# Reading a minibinder interface on signal peptidase I

A tryptophan sits among valines and other aromatic residues on the strands of bacterial signal peptidase I, the enzyme that cuts signal peptides from exported proteins. The last residue of a 92-residue minibinder rests against this nonpolar cluster, while the binder's helices and one of its strands meet the target's loops.

Target sequence: MHPTPNDPTQRWTSGNAADDTTNTRGWLVGHFIDPSEGVRSSKDVEVKWGTHPAGDKRPEWTSDDQRTTLVVLVSGHFRVDLTGGHHAMTRPGDYVMWGAGVDHSWEALADSIVMTVRWPSAA

Starting binder sequence: MSEYEKEVEALFQELKKAVKEGKNVTLDSPDPDAKLVVRVEKVGKNVRLKLWKVYDSGAEELVVDMTMPIEDEAGLRKFTYNVIVWQMPDTI

Predicted complex (target, then binder):
Amino acid sequence: MHPTPNDPTQRWTSGNAADDTTNTRGWLVGHFIDPSEGVRSSKDVEVKWGTHPAGDKRPEWTSDDQRTTLVVLVSGHFRVDLTGGHHAMTRPGDYVMWGAGVDHSWEALADSIVMTVRWPSAA
Amino acid sequence: MSEYEKEVEALFQELKKAVKEGKNVTLDSPDPDAKLVVRVEKVGKNVRLKLWKVYDSGAEELVVDMTMPIEDEAGLRKFTYNVIVWQMPDTI
């Protein structure tokens, strides 16, 4: 017998990130996910399945972000700009990772899918 | 209760009232050139809740679309969390 979805006491879940984040702006895991989603609602980590059309970019750099961040390319061509440098992710599995306080910006150089993992989710 | 949880509960109560009254709710967005608008539509025994990003230009983007039974508090709470996600700054 298989567990049913949306049981907040269930200790596991499965699905498809693209399908399951349509109403959450790509966010799969984080403190801002409804607790009825069970293990997706977490204060420890936040995870986004980011879909970025070519040309998508942050208009301003971030300031004073205290989370540790990992960004991994799933598909496409995506550039992360960091204080003192940049890195273009061009092959699935390419990543950029930075610690607290590193300001950054980004641009999708082609239609891209990027997975972002940050911690902690809640301060 | 954390400050975040208090914010969620306050918005939930505001949206619950809006659903009961059949009224729209306008909310601030992190984009200074836009607002977020919750639109409430009765569909038979259900309510359809839409969150729109409405730009100063008049352009509109539908960003959340959920249908639930009228009086479904769990569904409304889930919609509330989804609205709060759209109030957050944009990310990678």

Every structure and effect described here is computed by a prediction model, not measured. Each design makes one or two substitutions in the parent sequence, meaning the best binder up to that point, and replaces it only by coming out ahead.

## 1. Asp65Tyr and Ile92Met

The binder's Asp65, on strand 4, makes a backbone hydrogen bond to target Asn23, and its terminal Ile92 nestles against target Val71, Phe78, Trp98, Trp106 and Val114. With tyrosine and methionine in their places, the design comes out behind in the prediction.

Tyr65 hardly reaches Asn23. Met92 keeps Val71 and Trp106 and adds target Thr116, but loses the rest of the cluster. Poorer packing may be responsible, though the two substitutions cannot be separated.

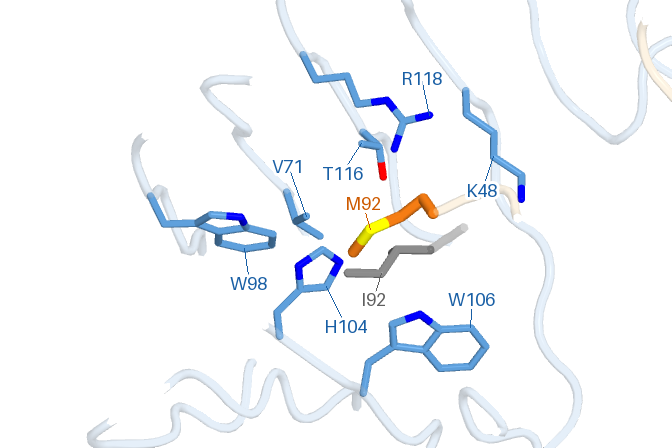
Ile92Met near target Val71, Trp98 and Trp106, with the old side chain gray, the new one orange and target residues blue. These views use one predicted model apiece and draw its polar contacts as dashes; the description keeps to bonds found in a majority of the models.

## 2. Met88Ile

Met88, in the binder's tail, lies against target Phe32 and makes a backbone hydrogen bond to target Arg25. Isoleucine here leaves predicted affinity about the same. Ile88 loses the hydrogen bond but still meets Phe32, suggesting that another nonpolar side chain of similar size can do the job.

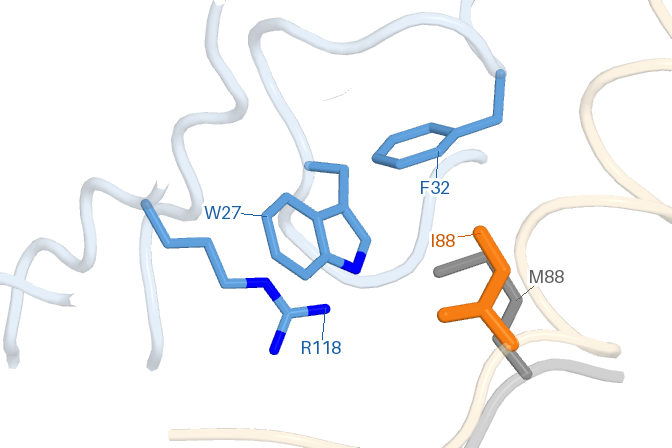
Met88Ile beside target Trp27, Phe32 and Arg118.

## 3. Ile92Lys

Lysine replaces the binder isoleucine that sits in the target's nonpolar cluster. The substitution is expected to reduce affinity. Lys92 leaves the cluster and only grazes target Arg58, Thr62 and Arg118, while binder Thr91 loses contact with target Trp27. Burying a charge means stripping away its water, which probably explains why the tail moves.

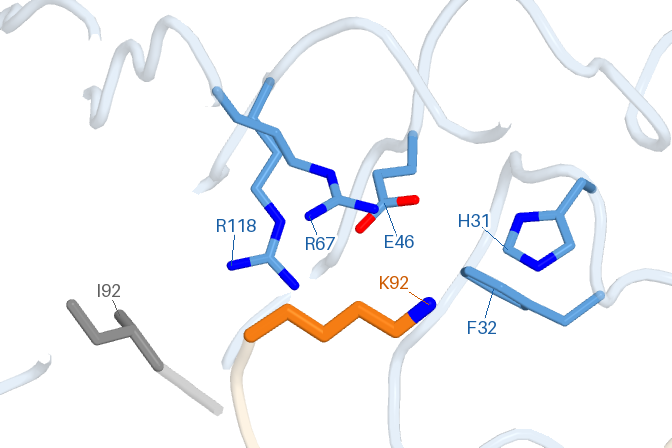
Ile92Lys, with the old binder laid onto the new pose, near target His31, Phe32, Glu46, Arg67 and Arg118.

## 4. Met88Trp and Pro89Asn

Two neighbors in the binder's tail change: Met88, which contacts target Arg25 and Phe32, and Pro89, which just brushes Arg25. In the prediction, the pair falls behind the parent sequence.

Trp88 adds target Trp27 and His31, and Asn89 makes a backbone hydrogen bond to target Arg58. However, binder Asp90 loses its salt bridge to Arg25, and binder Thr91 slips off Trp27. Either the bulky ring or the loss of proline's stiffness could be unsettling the tail.

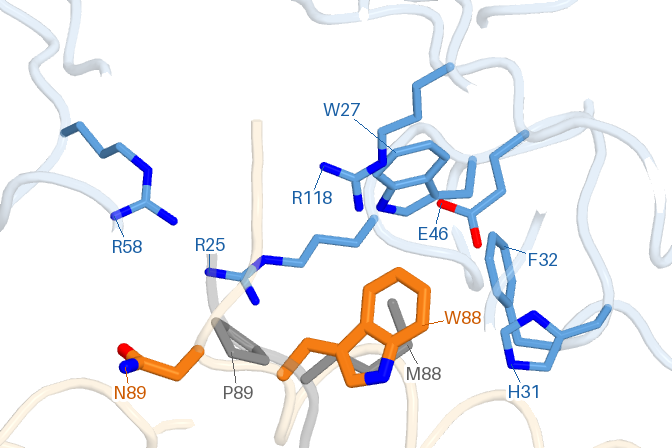
Met88Trp and Pro89Asn among target Arg25, Trp27, His31, Phe32 and Arg58.

## 5. Tyr4Ser and Met88Trp

Tyr4, on the binder's first helix, rests on target His31 and Phe32. It becomes serine, while Met88, also against Phe32, becomes tryptophan. Together they are expected to reduce affinity.

Ser4 makes only glancing contact, whereas Trp88 spreads across the surface and hydrogen bonds to target Glu46. Neither substitution can be blamed alone, but the tryptophan's wider footprint does not deliver a net gain in either pairing.

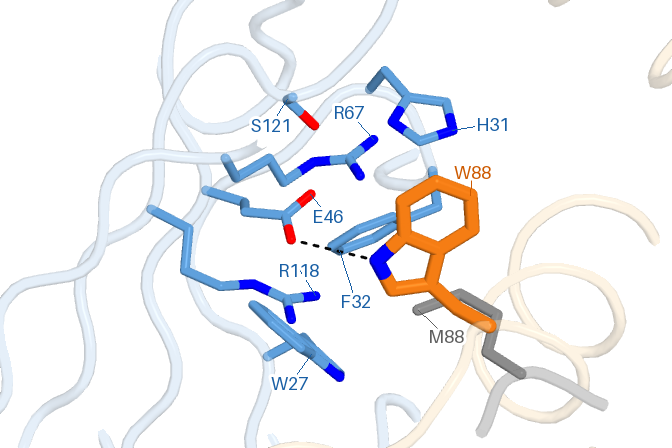
Met88Trp with target Trp27, His31, Phe32, Glu46 and Arg67.

## 6. Leu11Lys and Val64Leu

Binder Leu11, on helix 1, has no stable contact with the target, and Val64, on strand 4, touches target Asn23. With lysine and leucine installed, the design comes out ahead in the prediction and becomes the parent sequence.

Lys11 also lacks a steady partner, and Leu64 still meets Asn23. In the binder's tail, Met88 picks up target Trp27, and Asp90 trades target Lys48 for Arg58 and Trp106. The longer leucine may seat the binder differently, but the credit belongs to the pair.

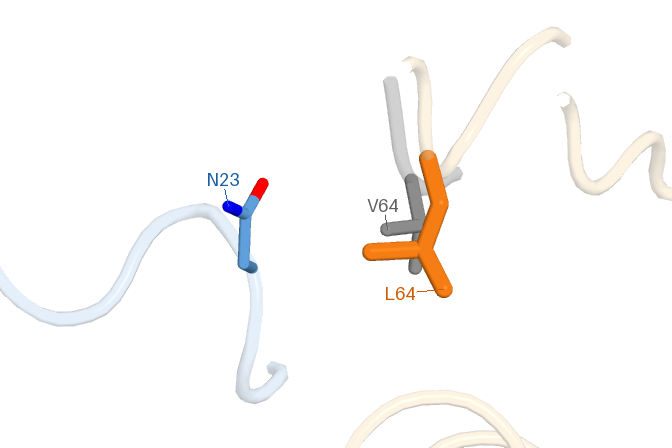
Val64Leu next to target Asn23.

## 7. Ile92Arg

In the new parent sequence, Ile92 contacts target Val71, Phe78, Val80, Trp106 and Val114, with a backbone hydrogen bond to His52. Swapping it for arginine is expected to reduce affinity. Arg92 abandons those partners and merely skims a more polar patch. As with lysine, a charged side chain seems unsuited to the cluster.

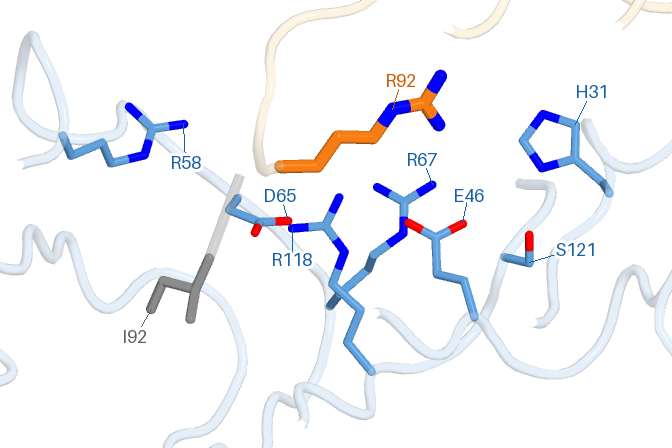
Ile92Arg, with the old binder overlaid on the new pose, near target His31, Glu46, Arg58, Arg67 and Arg118.

## 8. Asp56Asn

Asp56 sits in a binder loop with no lasting target contact. Changing it to asparagine makes no real difference to the prediction. Asn56 stays clear of the target too, so this charge appears to matter little to the interface.

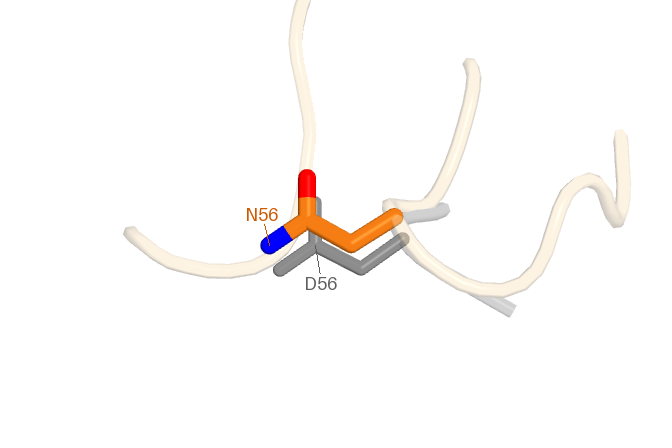
Asp56Asn, with no target residue close enough to draw.

## 9. Met88Gly

Binder Met88 now lies against both Trp27 and Phe32 of the target, and glycine removes its side chain. This design lands behind in the prediction. The backbone hydrogen bond to target Arg25 survives, but both aromatic contacts vanish. Lost packing is the likely cost, perhaps compounded by a floppier tail.

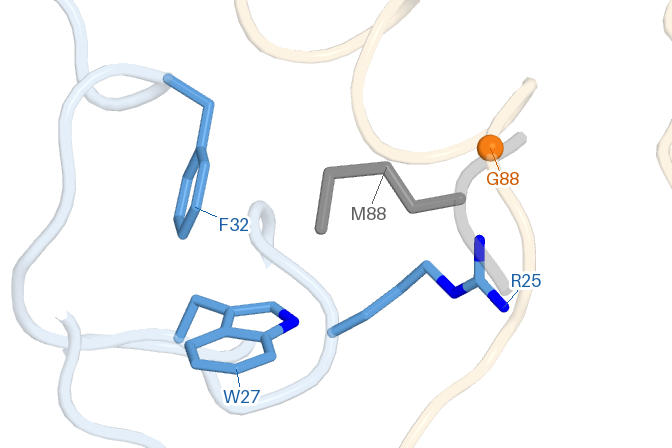
Met88Gly beside target Arg25, Trp27 and Phe32.

## 10. Leu64Glu

Glutamate takes the place of binder Leu64, which leans on target Asn23. A large reduction in affinity is expected. Glu64 still touches Asn23, and binder Glu5 even gains a salt bridge to target Lys43, so the contacts do not explain the drop. One possibility is that the new carboxylate is partly shielded from water without a positive partner.

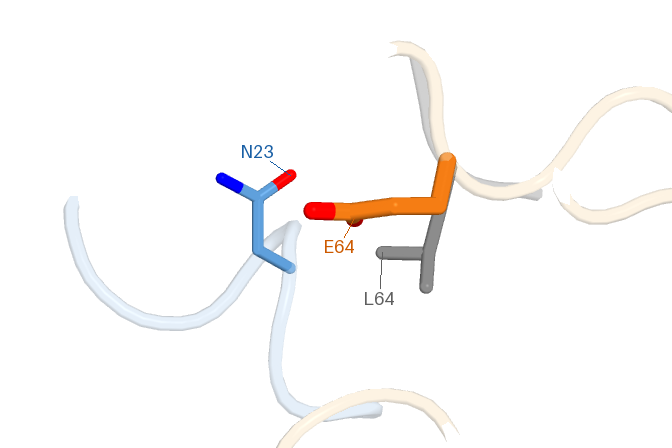
Leu64Glu alongside target Asn23.

## 11. Val63Ala and Tyr81Trp

The binder's Val63, on strand 4, has no steady target partner, while Tyr81, on helix 2, covers target Phe32, Asp34 and Pro35. With alanine and tryptophan, the prediction is about level with the parent sequence.

Trp81 keeps those contacts and adds target Ile33, but binder Tyr4 comes off Phe32 and binder Lys78 no longer presses against Asp34. Gains and losses may cancel.

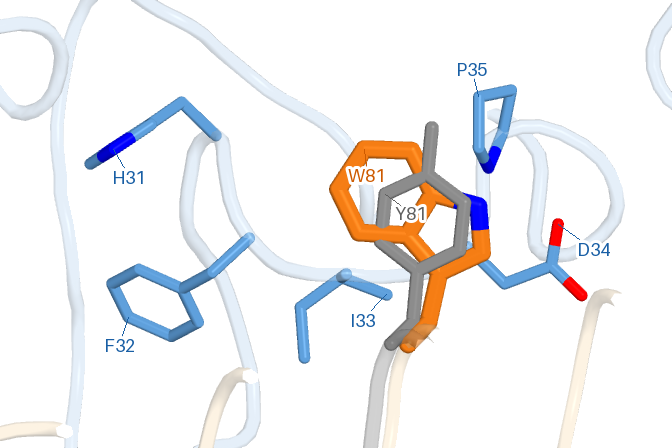
Tyr81Trp along the target loop from His31 to Pro35.

## 12. Ile92Phe

Phenylalanine replaces binder Ile92 in the cluster around target Val71, Phe78 and Trp106. Predicted affinity holds roughly steady. Phe92 retains these partners and reaches target Trp98, His104 and Thr116, although binder Met88 and Thr91 lose target Trp27. The cluster seems to accept a larger nonpolar group without rewarding it.

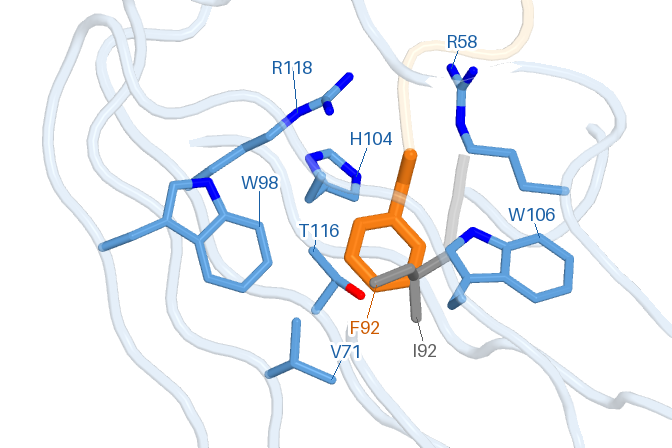
Ile92Phe among target Val71, Trp98, His104, Trp106 and Thr116.

## 13. Tyr4His

Histidine stands in for binder Tyr4, which rests on target His31 and Phe32. The design is neither ahead nor behind in the prediction. His4 keeps both contacts, so a smaller aromatic ring appears sufficient.

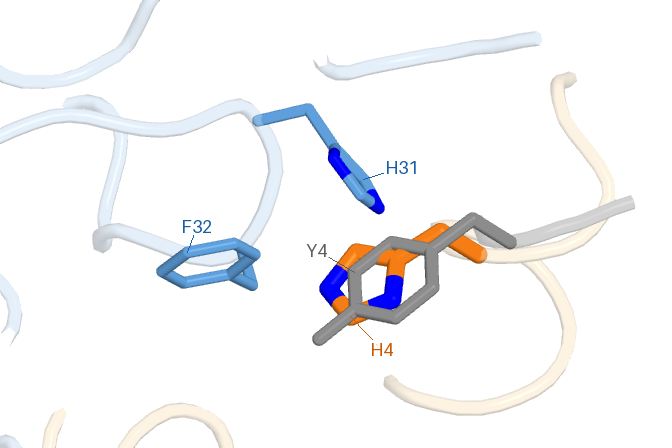
Tyr4His against target His31 and Phe32.

## 14. Thr91Asp

Thr91, in the binder's tail, touches target Trp27 and hydrogen bonds to target Lys48. Aspartate here is expected to leave affinity essentially unchanged.

Asp91 gives up Trp27 but forms salt bridges with target Arg58 and Arg118 and hydrogen bonds with His104 and Trp106. These attractive pairings may only repay the lost packing and the cost of drawing a charge out of water.

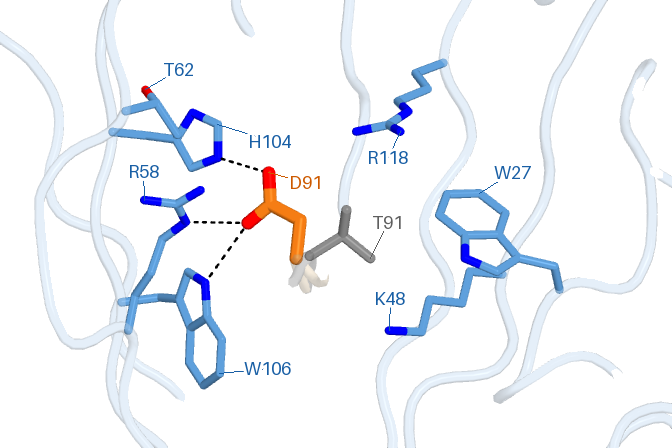
Thr91Asp with target Trp27, Lys48, Arg58, His104, Trp106 and Arg118.

## 15. Met88Glu

Binder Met88, in contact with target Trp27 and Phe32, becomes glutamate. The prediction puts this design far behind the parent sequence. Glu88 holds only the backbone hydrogen bond to target Arg25. Because the contact changes match those of glycine, the larger penalty plausibly comes from placing a negative charge beside an aromatic surface.

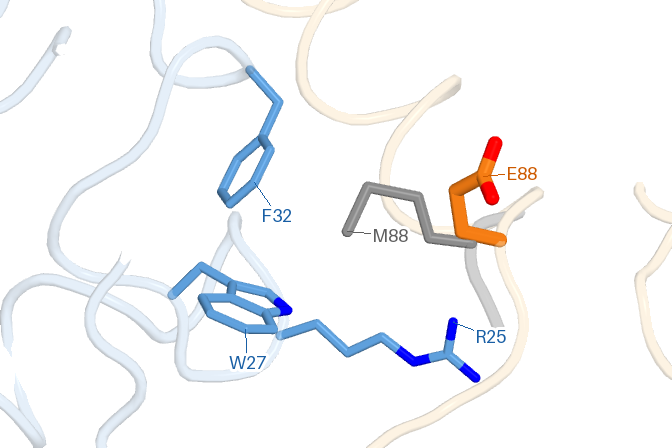
Met88Glu near target Arg25, Trp27 and Phe32.

## 16. Tyr4Gln

Glutamine replaces the binder tyrosine lying on target His31 and Phe32. Reduced affinity is expected. Gln4 still touches His31 and hydrogen bonds to its backbone, but misses Phe32. Since histidine is tolerated, a flat ring probably suits this spot better than a flexible polar chain.

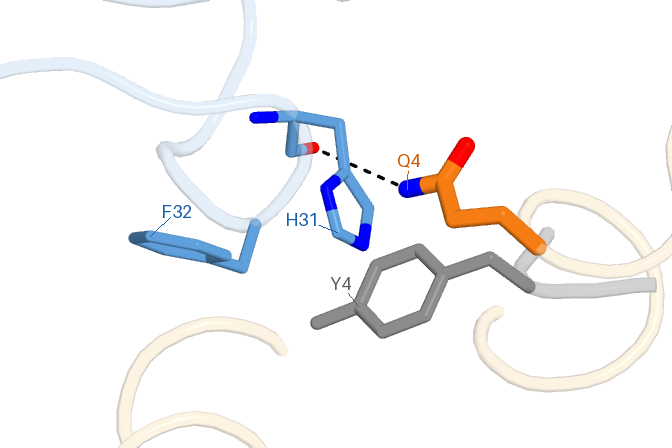
Tyr4Gln beside target His31 and Phe32.

## 17. Val85Ile

Val85, on the binder's second helix, fits against target Thr24, Arg25 and Phe32 and makes a backbone hydrogen bond to Arg25. Isoleucine here is expected to enhance affinity, and it joins the parent sequence. Ile85 has the same partners, so no new contact explains the gain. Its extra carbon may simply fill the space more snugly.

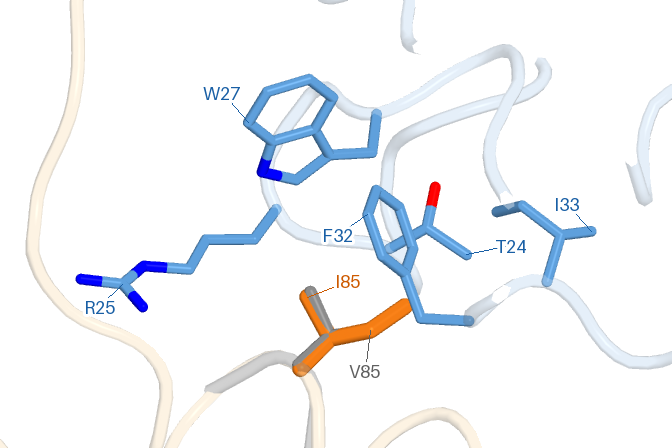
Val85Ile among target Thr24, Arg25, Trp27, Phe32 and Ile33.

## 18. Tyr81Arg

Binder Tyr81, which now contacts target Asp34 and Pro35, becomes arginine. This design comes out ahead in the prediction and takes over as the parent sequence.

Arg81 preserves both contacts and forms a salt bridge with Asp34, while binder Lys78 loses its own bridge to that residue. Arginine probably suits the position because its long stem can pack while its tip pairs with the acid, a combination neither tyrosine nor tryptophan offers.

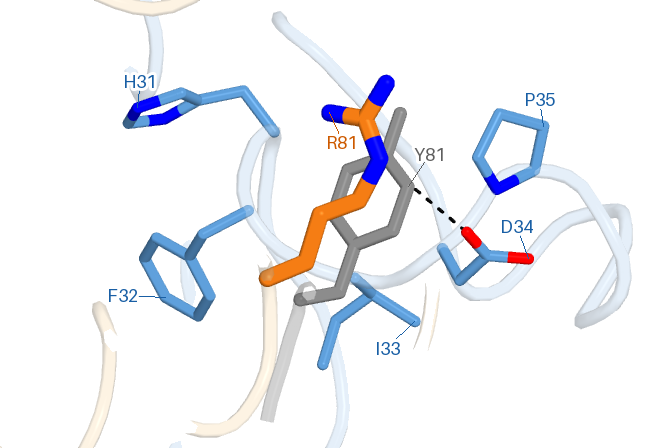
Tyr81Arg beside target Phe32, Ile33, Asp34 and Pro35.

## 19. Pro30Tyr

Pro30, in a binder loop, only brushes target Arg25. With tyrosine there, the prediction is much the same, and the parent sequence stands. Tyr30 settles against Arg25, but binder Ile85 loses its packing on that arginine and binder Trp86 its backbone hydrogen bond to it. The new contact may just displace existing ones.

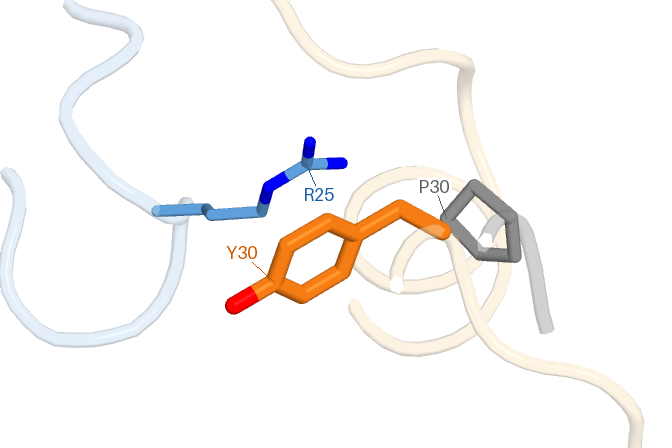
Pro30Tyr next to target Arg25.

## What the target asks of a binder

Design 18 is the best overall. It carries Leu11Lys, Val64Leu, Tyr81Arg and Val85Ile, comes out far ahead of the start in the prediction, and has a confidently modelled interface.

Final binder sequence: MSEYEKEVEAKFQELKKAVKEGKNVTLDSPDPDAKLVVRVEKVGKNVRLKLWKVYDSGAEELVLDMTMPIEDEAGLRKFTRNVIIWQMPDTI

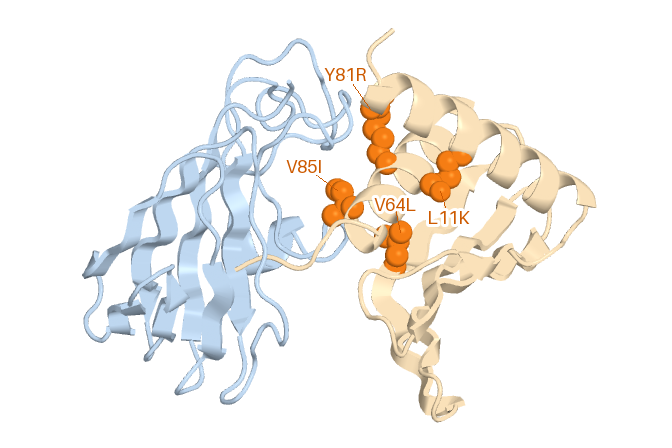
The final complex, with the target pale blue, the binder pale orange and side chains that differ from the start as orange spheres.

The predictions favor nonpolar anchors in the binder's tail. Position 92 takes isoleucine or phenylalanine against target Val71, Phe78 and Trp106, and position 88 takes methionine or isoleucine against target Phe32. Between them, binder Asp90 and Thr91 supply polar links to target Arg25, Lys48 and Arg58, with aspartate also accepted at 91.

On the binder's helices, the preference is for a ring at position 4 beside target His31, isoleucine over valine at 85 against target Thr24, Arg25 and Phe32, and arginine at 81 opposite target Asp34. On strand 4, a nonpolar residue suits position 64 beside target Asn23, although leucine's advantage is seen only together with Lys11.

The predictions disfavor a positive charge at 92, glycine at 88, glutamine at 4 and, most strongly, glutamate at 64 or 88. Larger rings and extra polar bonds do not reliably raise predicted affinity. The favored binder keeps its nonpolar anchors seated and adds charge where the target offers an opposite one without any sacrifice of that residue's packing.